# Mutating a minibinder against an HPt domain-containing protein

The target was an HPt domain-containing protein from Paracoccaceae.

Target sequence: MGNPREAPVIDRERLQELRHEIGEEDFAEVVTMFLDEMRASLQDLRNTPAMAGQDALHGLRGSALNLGFTDFADACTKAEHRAAAGQPVDVVYLDWLFSESVSSVRTDLPATVA

Starting binder sequence: MEEEEETERRVRILVVFFDMILKDQRNGENTLEVLRRYKDQFEDLSDDDIEEIYDTLIENADKYSEEALEAFEEFREELLEERQ

In silico complex, binder last:
């Protein structure tokens, strides 16, 4: 694990690039869609015993990188390696890190992003 | 007039979202599962709008895995068949 007492690393430049490419109005909806997709994948992990998680973790990493959630993406990579080795995945930690990542960028996002 | 602008916006958003999903190295079965979660986003789009989304994405086909392309083709066929 990284240092849990520091705010998660976020690539804010990536978020601003996305905002500029697609526009403020569309940016809110695209980010909402990605956050909803990531929440669905995390819920799948909570409901699924360890071995089914590799594909979901790989997808979570991709979505995280699209939003610049750098620490969360790294945690997904490490969790994917654990699942491949038959080790349990710490979904509680992933849930927490996701929530902290969202909180870290909430002031940069439109109010409609949950 | 305003409905057309809203439809164009929806098409643009779906192109951006699906382009990013198709590029993120998911396997084909997982890709199709994700795509199917978003069927509701297409309910108010015409067949022409759906084809526009597909045509725009296929311009980046060299950026996608073969599995991702096959998953999107299957999803596209499912969308169009349901509307018959």
């Amino acid at each position: 694990m990284g240092n849990p007492r520091e705010a998660p690393v976020i690539d804010r430049e990536r978020l601003q690039e996305l905002r500029h490419e697609i526009g403020e109005e569309d940016f809110a909806e695209v980010v909402t869609m990605f956050l909803d997709e990531m929440r669905a994948s995390l819920q799948d992990l909570r409901n699924t015993p360890a071995m089914a998680g590799q594909d979901a973790l790989h997808g979570l990493r991709g979505s995280a990188l699209n939003l610049g959630f750098t620490d969360f993406a790294d945690a997904c990579t490490k969790a994917e390696h654990r699942a491949a080795a038959g080790q349990p995945v710490d979904v509680v930690y992933l849930d927490w890190l996701f929530s902290e990542s969202v909180s870290s960028v909430r002031t940069d996002l439109p109010a409609t992003v949950a | 007039m305003e409905e057309e602008e809203e439809t164009e916006r929806r098409v643009r958003i779906l192109v951006v979202f699906f382009d990013m999903i198709l590029k993120d190295q998911r396997n084909g079965e997982n890709t199709l599962e994700v795509l199917r979660r978003y069927k509701d986003q297409f309910e108010d789009l015409s067949d022409d709008d759906i084809e526009e989304i597909y045509d725009t994405l296929i311009e980046n086909a060299d950026k996608y895995s073969e599995e991702a392309l096959e998953a999107f083709e299957e999803f596209r066929e499912e969308l169009l068949e349901e509307r018959q």

All structures and effects on binding described here came from computation, and none was measured in an experiment.

## Candidate 1

Valine in place of Asn30, in the binder's second helix, was predicted to improve binding. Both side chains rested against target Asp55, but binder Asn27 now leaned on that aspartate too. The compact, branched valine may have helped seat the neighboring loop. This became the working design.

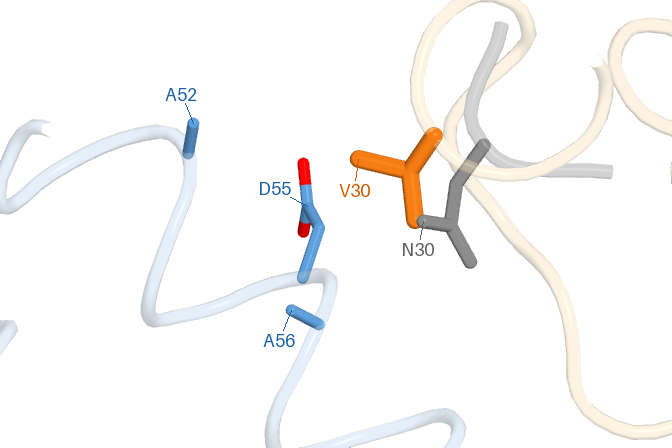
Valine (orange) in place of Asn30 (gray), with target Ala52, Asp55 and Ala56 (blue). In every panel, a dashed line is a polar contact in that particular model; the text goes by what most predictions agree on, which may be fewer bonds.

## Candidate 2

With serine in place of Asp24 in the first helix and leucine in place of Val34 in the second, the binder was predicted to bind more tightly. Serine kept the contact with target Gly62. Leucine lay against target Glu37, which valine had only grazed, although binder Tyr38 lost its hydrogen bond to that glutamate. Either shedding a negative charge near an acidic target or fuller packing could have helped. Both mutations were kept.

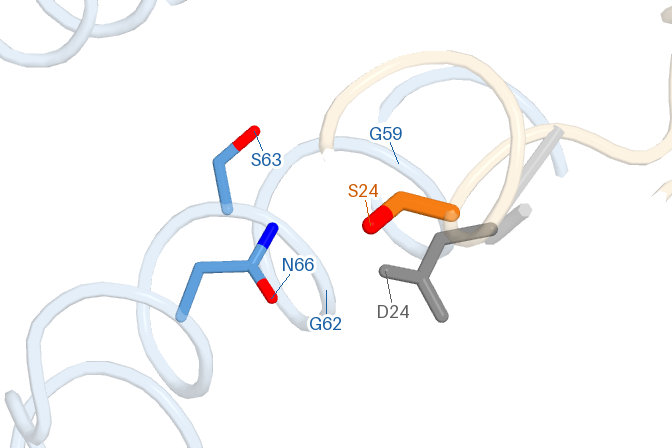
Serine in place of Asp24, with target Gly59, Gly62, Ser63 and Asn66.

## Candidate 3

Serine in place of Val30 was predicted to be highly damaging. The second helix lost valine's contact with target Asp55, and binder Ile21 left target Phe34, although binder Arg26 gained a salt bridge to target Glu37. Serine was probably too small to support this edge of the interface. Valine stayed.

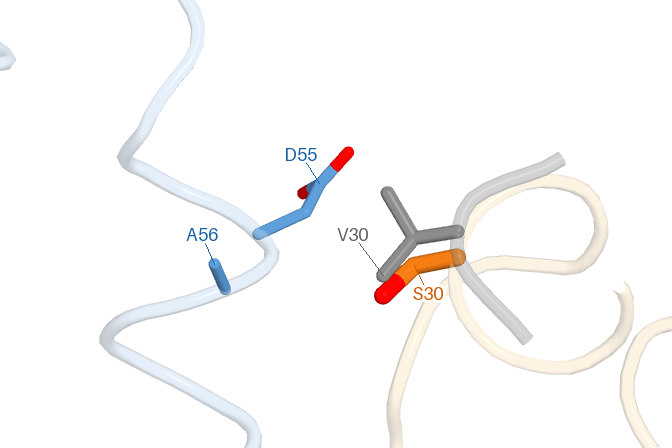
Serine in place of Val30, with target Asp55 and Ala56.

## Candidate 4

Serine in place of Val16 in the first helix came with lysine in place of Glu33 in the second, and the predicted effect was positive. Serine still touched target Val30 but no longer reached target Ile22. Lysine formed a salt bridge with target Asp44, whereas glutamate had lacked a stable partner. Binder Arg12 also paired with target Glu25, and binder Tyr38 regained its hydrogen bond. The charge reversal plausibly suited this acidic surface, but its contribution was not isolated. Both mutations entered the working design.

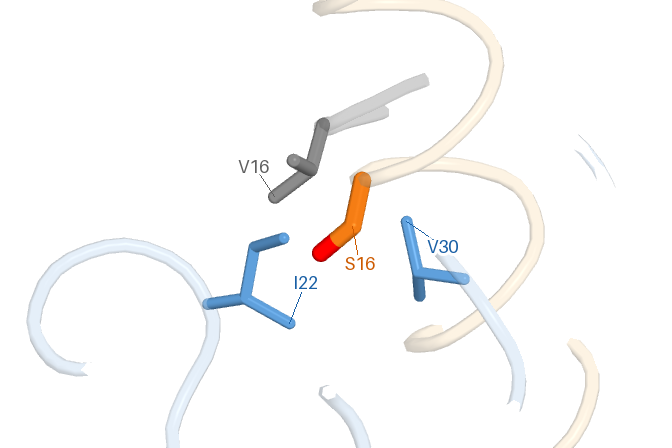
Serine in place of Val16, with target Ile22 and Val30.

## Candidate 5

Threonine in place of Met20 in the first helix and tyrosine in place of Arg37 in the second were predicted to impair binding severely. Methionine had nestled against target Leu18 and Phe34, while arginine had formed salt bridges with target Glu37 and Asp44. The candidate could not be placed reliably on the target, so its contacts were unknown. Loss of nonpolar reach, positive charge or both was a possible cause. Neither mutation was kept.

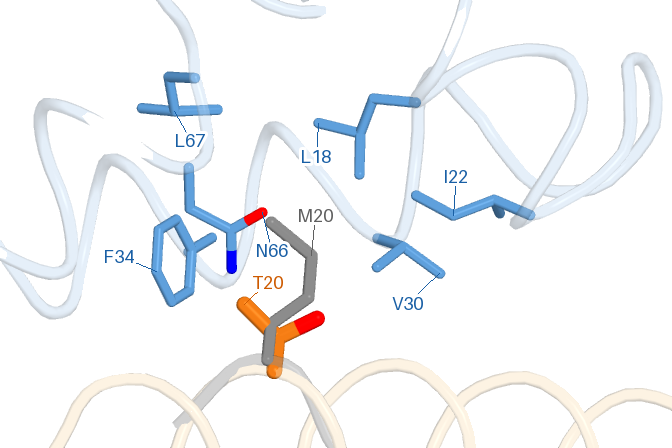
Threonine in place of Met20, overlaid on the earlier design's pose, with target Leu18, Ile22, Phe34 and Asn66.

## Candidate 6

Carrying leucine in place of Met20 and glycine in place of Ile21, both in the first helix, this candidate was predicted to bind more weakly. Leucine preserved the contacts with target Leu18 and Phe34 and added Ile22. Glycine only skimmed the target, where isoleucine had pressed against Phe34 and Glu37. Lost bulk and a more flexible helix may have outweighed leucine's new contacts. The pair was dropped.

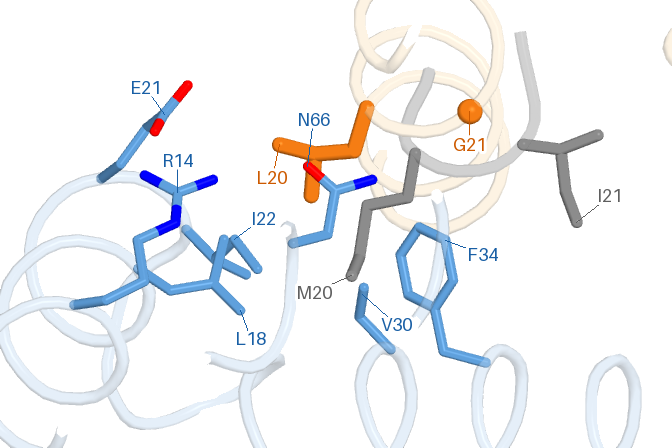
Leucine in place of Met20 and glycine in place of Ile21, with target Leu18, Ile22, Phe34 and Asn66.

## Candidate 7

In the binder's loop, glutamate in place of Gln25 and leucine in place of Asn27 had a strongly negative predicted effect. The binder adopted a different pose. Asparagine's hydrogen bond to target Asp55 vanished, and leucine instead met target Glu29 and Met33. Glutamate found no lasting partner, where glutamine had brushed target Gly59 and Ser63. The loop may therefore have helped set the binder's orientation. The working design was unchanged.

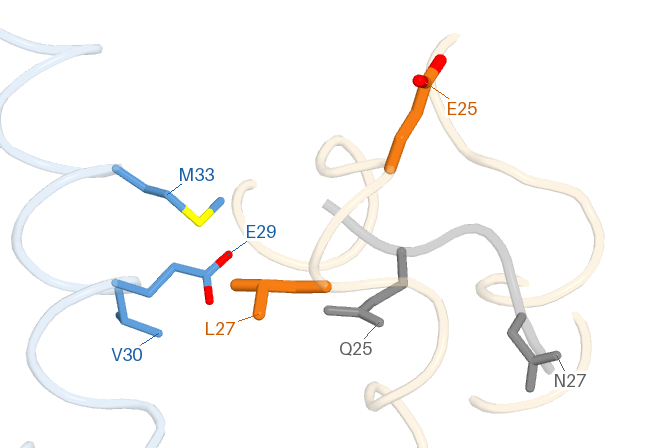
Leucine in place of Asn27 and glutamate in place of Gln25, with the old binder overlaid on the new pose beside target Glu29, Val30 and Met33.

## Candidate 8

Proline in place of Ile21 and glutamine in place of Val30 were together predicted to be very damaging. Proline still touched target Phe34 but not Glu37, and glutamine touched target Asp55 but not Ala56. Proline cannot donate a backbone hydrogen bond and may have distorted the first helix, though the two effects could not be separated. Both mutations were discarded.

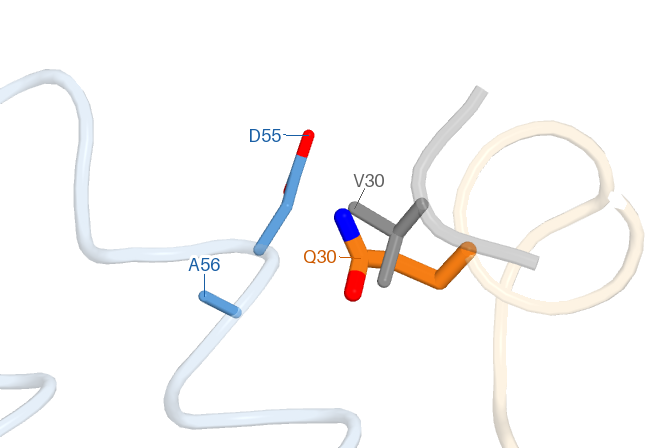
Glutamine in place of Val30, with target Asp55 and Ala56.

## Candidate 9

With alanine in place of Gln25 in the loop, the binder was predicted to bind far more weakly. Glutamine's faint contacts with target Gly59 and Ser63 disappeared. Binder Asn27 also stopped resting against target Asp55, and binder Tyr38 lost its hydrogen bond to target Glu37. The direct contacts hardly explained so large an effect, but a longer side chain may have steadied the loop. Alanine was not adopted.

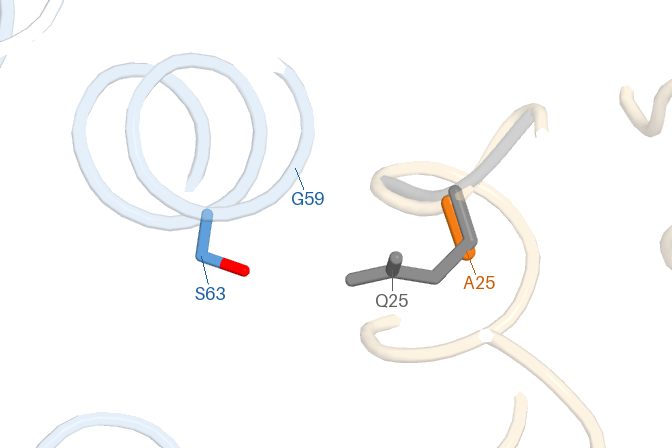
Alanine in place of Gln25, with target Gly59 and Ser63.

## Candidate 10

Isoleucine in place of Met20 and aspartate in place of Asn27 were predicted to impair binding greatly. Isoleucine retained target Leu18 and Phe34 and also reached Ile22 and Asn66. In the loop, aspartate lost asparagine's hold on target Asp55, hydrogen bond included. Repulsion between the carboxylates was a plausible cause, although isoleucine could also have contributed. The candidate was set aside.

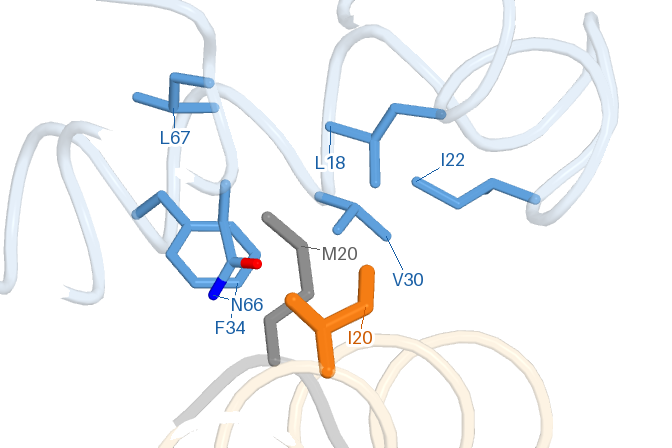
Isoleucine in place of Met20, with target Leu18, Ile22, Phe34 and Asn66.

## Candidate 11

Valine in place of Ile13, in the first helix, was predicted to be tolerated, leaving binding about the same. Both residues lay against target Asp26, Glu29 and Val30, so isoleucine's extra carbon appeared dispensable. The working design kept isoleucine.

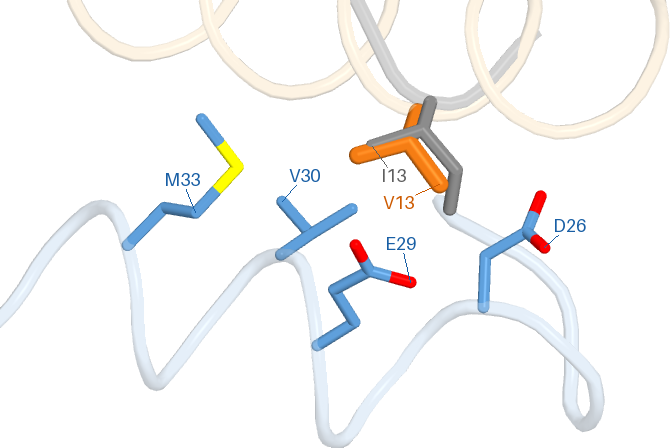
Valine in place of Ile13, with target Asp26, Glu29, Val30 and Met33.

## Candidate 12

For serine in place of Asp19 in the first helix and serine in place of Val30 in the second, the predicted effect was strongly negative. Position 19 had no consistent target partner before or after. Position 30 lost its contacts with target Asp55 and Ala56 and was the likelier cause, given candidate 3. Neither serine was carried forward.

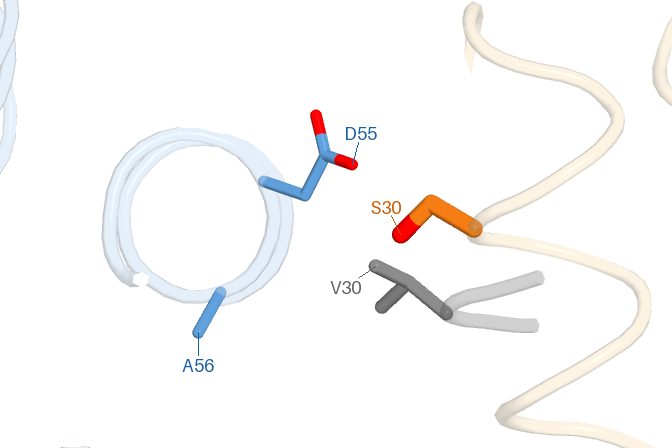
Serine in place of Val30, beside target Asp55 and Ala56.

## Candidate 13

Leucine in place of Gln25 in the loop, with valine in place of Leu34 in the second helix, was predicted to be advantageous. Leucine settled against target Gly59, which glutamine had only brushed, while the restored valine maintained contact with target Glu37. Glycine leaves an open patch on a helix that a sizable nonpolar side chain can cover. That may explain the gain, though neither mutation was tested alone. This became the working design.

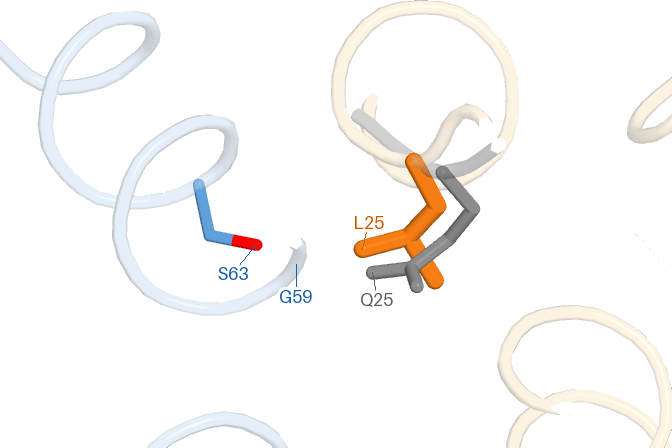
Leucine in place of Gln25, with target Gly59 and Ser63.

## Candidate 14

Threonine in place of Ile21, in the first helix, was predicted to impair binding. Contact with target Phe34 became marginal, and binder Met20 lost its backbone hydrogen bond to target Asn66. The smaller, more polar threonine probably covered the aromatic ring less well. Isoleucine was retained.

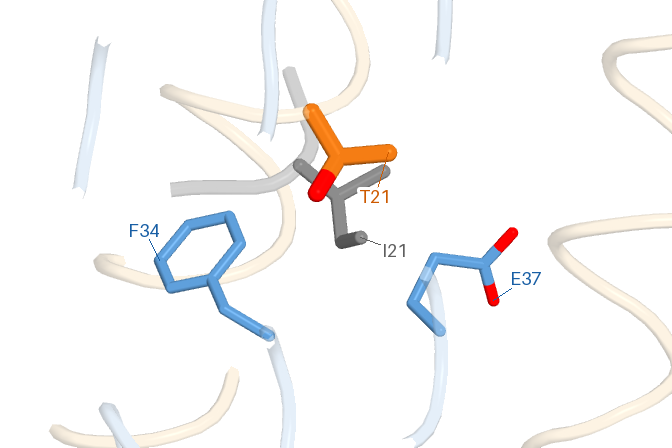
Threonine in place of Ile21, with target Phe34 and Glu37.

## Candidate 15

A first helix with isoleucine in place of Met20 and glutamine in place of Ser24 gave a binder predicted to bind much more weakly. Isoleucine kept target Phe34 but lost Leu18, and glutamine met target Gly62 rather than Ser63. Both positions lost their hydrogen bonds to target Asn66, and binder Leu25 came away from target Gly59. Glutamine may have been too long for this close approach, or isoleucine poorly shaped. The pair was rejected.

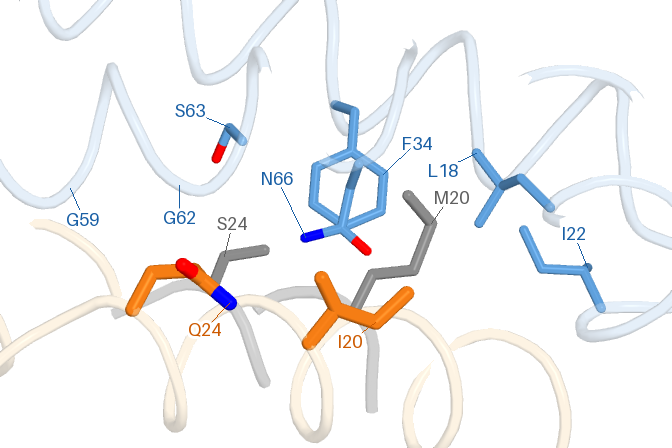
Isoleucine in place of Met20 and glutamine in place of Ser24, with target Leu18, Phe34, Gly62, Ser63 and Asn66.

## Candidate 16

Valine in place of Met20 and lysine in place of Arg37 were predicted to be severely damaging. Valine still touched target Leu18 and Phe34, but the backbone hydrogen bond to Asn66 was gone. Lysine, despite its charge, lost arginine's salt bridges to target Glu37 and Asp44 and made only glancing contacts. Arginine's longer reach and broad charged head may have mattered, though neither mutation was isolated. The working design stood.

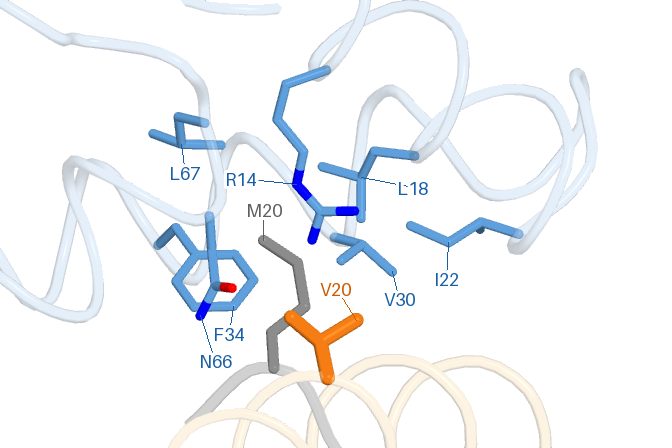
Valine in place of Met20, with target Leu18, Ile22, Phe34 and Asn66.

## The final design

Candidate 13 was the best overall and was predicted to bind far more tightly than the starting binder, with a confidently modelled interface. It carried serine in place of Val16, serine in place of Asp24, leucine in place of Gln25, valine in place of Asn30 and lysine in place of Glu33.

Final binder sequence: MEEEEETERRVRILVSFFDMILKSLRNGEVTLKVLRRYKDQFEDLSDDDIEEIYDTLIENADKYSEEALEAFEEFREELLEERQ

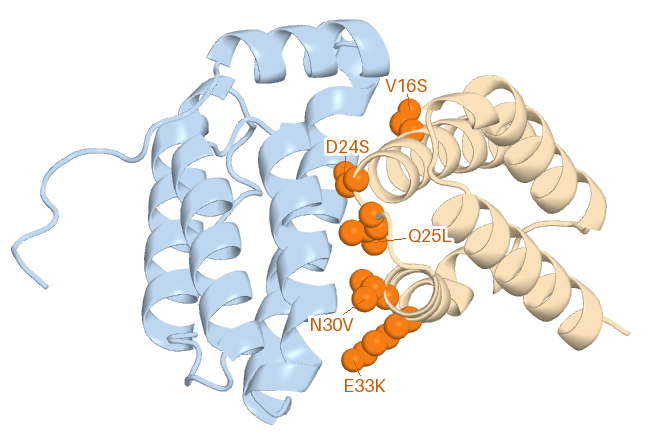
The final complex, with the target in pale blue, the binder in pale orange and side chains that differ from the start as orange spheres.

## What the predictions favored

Along the binder's first helix, the predictions favored substantial nonpolar side chains: Phe17, Met20 and Ile21 gathered around target Phe34. Every candidate replacing Met20 fared worse, though each carried another mutation, and Phe17 was never varied. Position 13 accepted isoleucine or valine, while a small, neutral serine at 24 fitted beside target Ser63 and Asn66.

In the loop and just beyond, the favored binder had leucine at 25 over target Gly59, with a hydrogen-bonding asparagine at 27 and valine at 30 against target Asp55. Positive charges met the acidic patches: binder Arg9 and Arg12, both unvaried, faced target Glu25, Asp26 and Glu29, while binder Lys33 and Arg37 faced the patch formed by target Glu37 and Asp44.

The clearest mutations to avoid were those that shrank binder side chains at 21, 25 and 30, to threonine, alanine and serine respectively. Paired mutations also argued, less conclusively, against glycine or proline at 21, glutamine at 24, added negative charge in the loop, and replacing Asn27 or Arg37.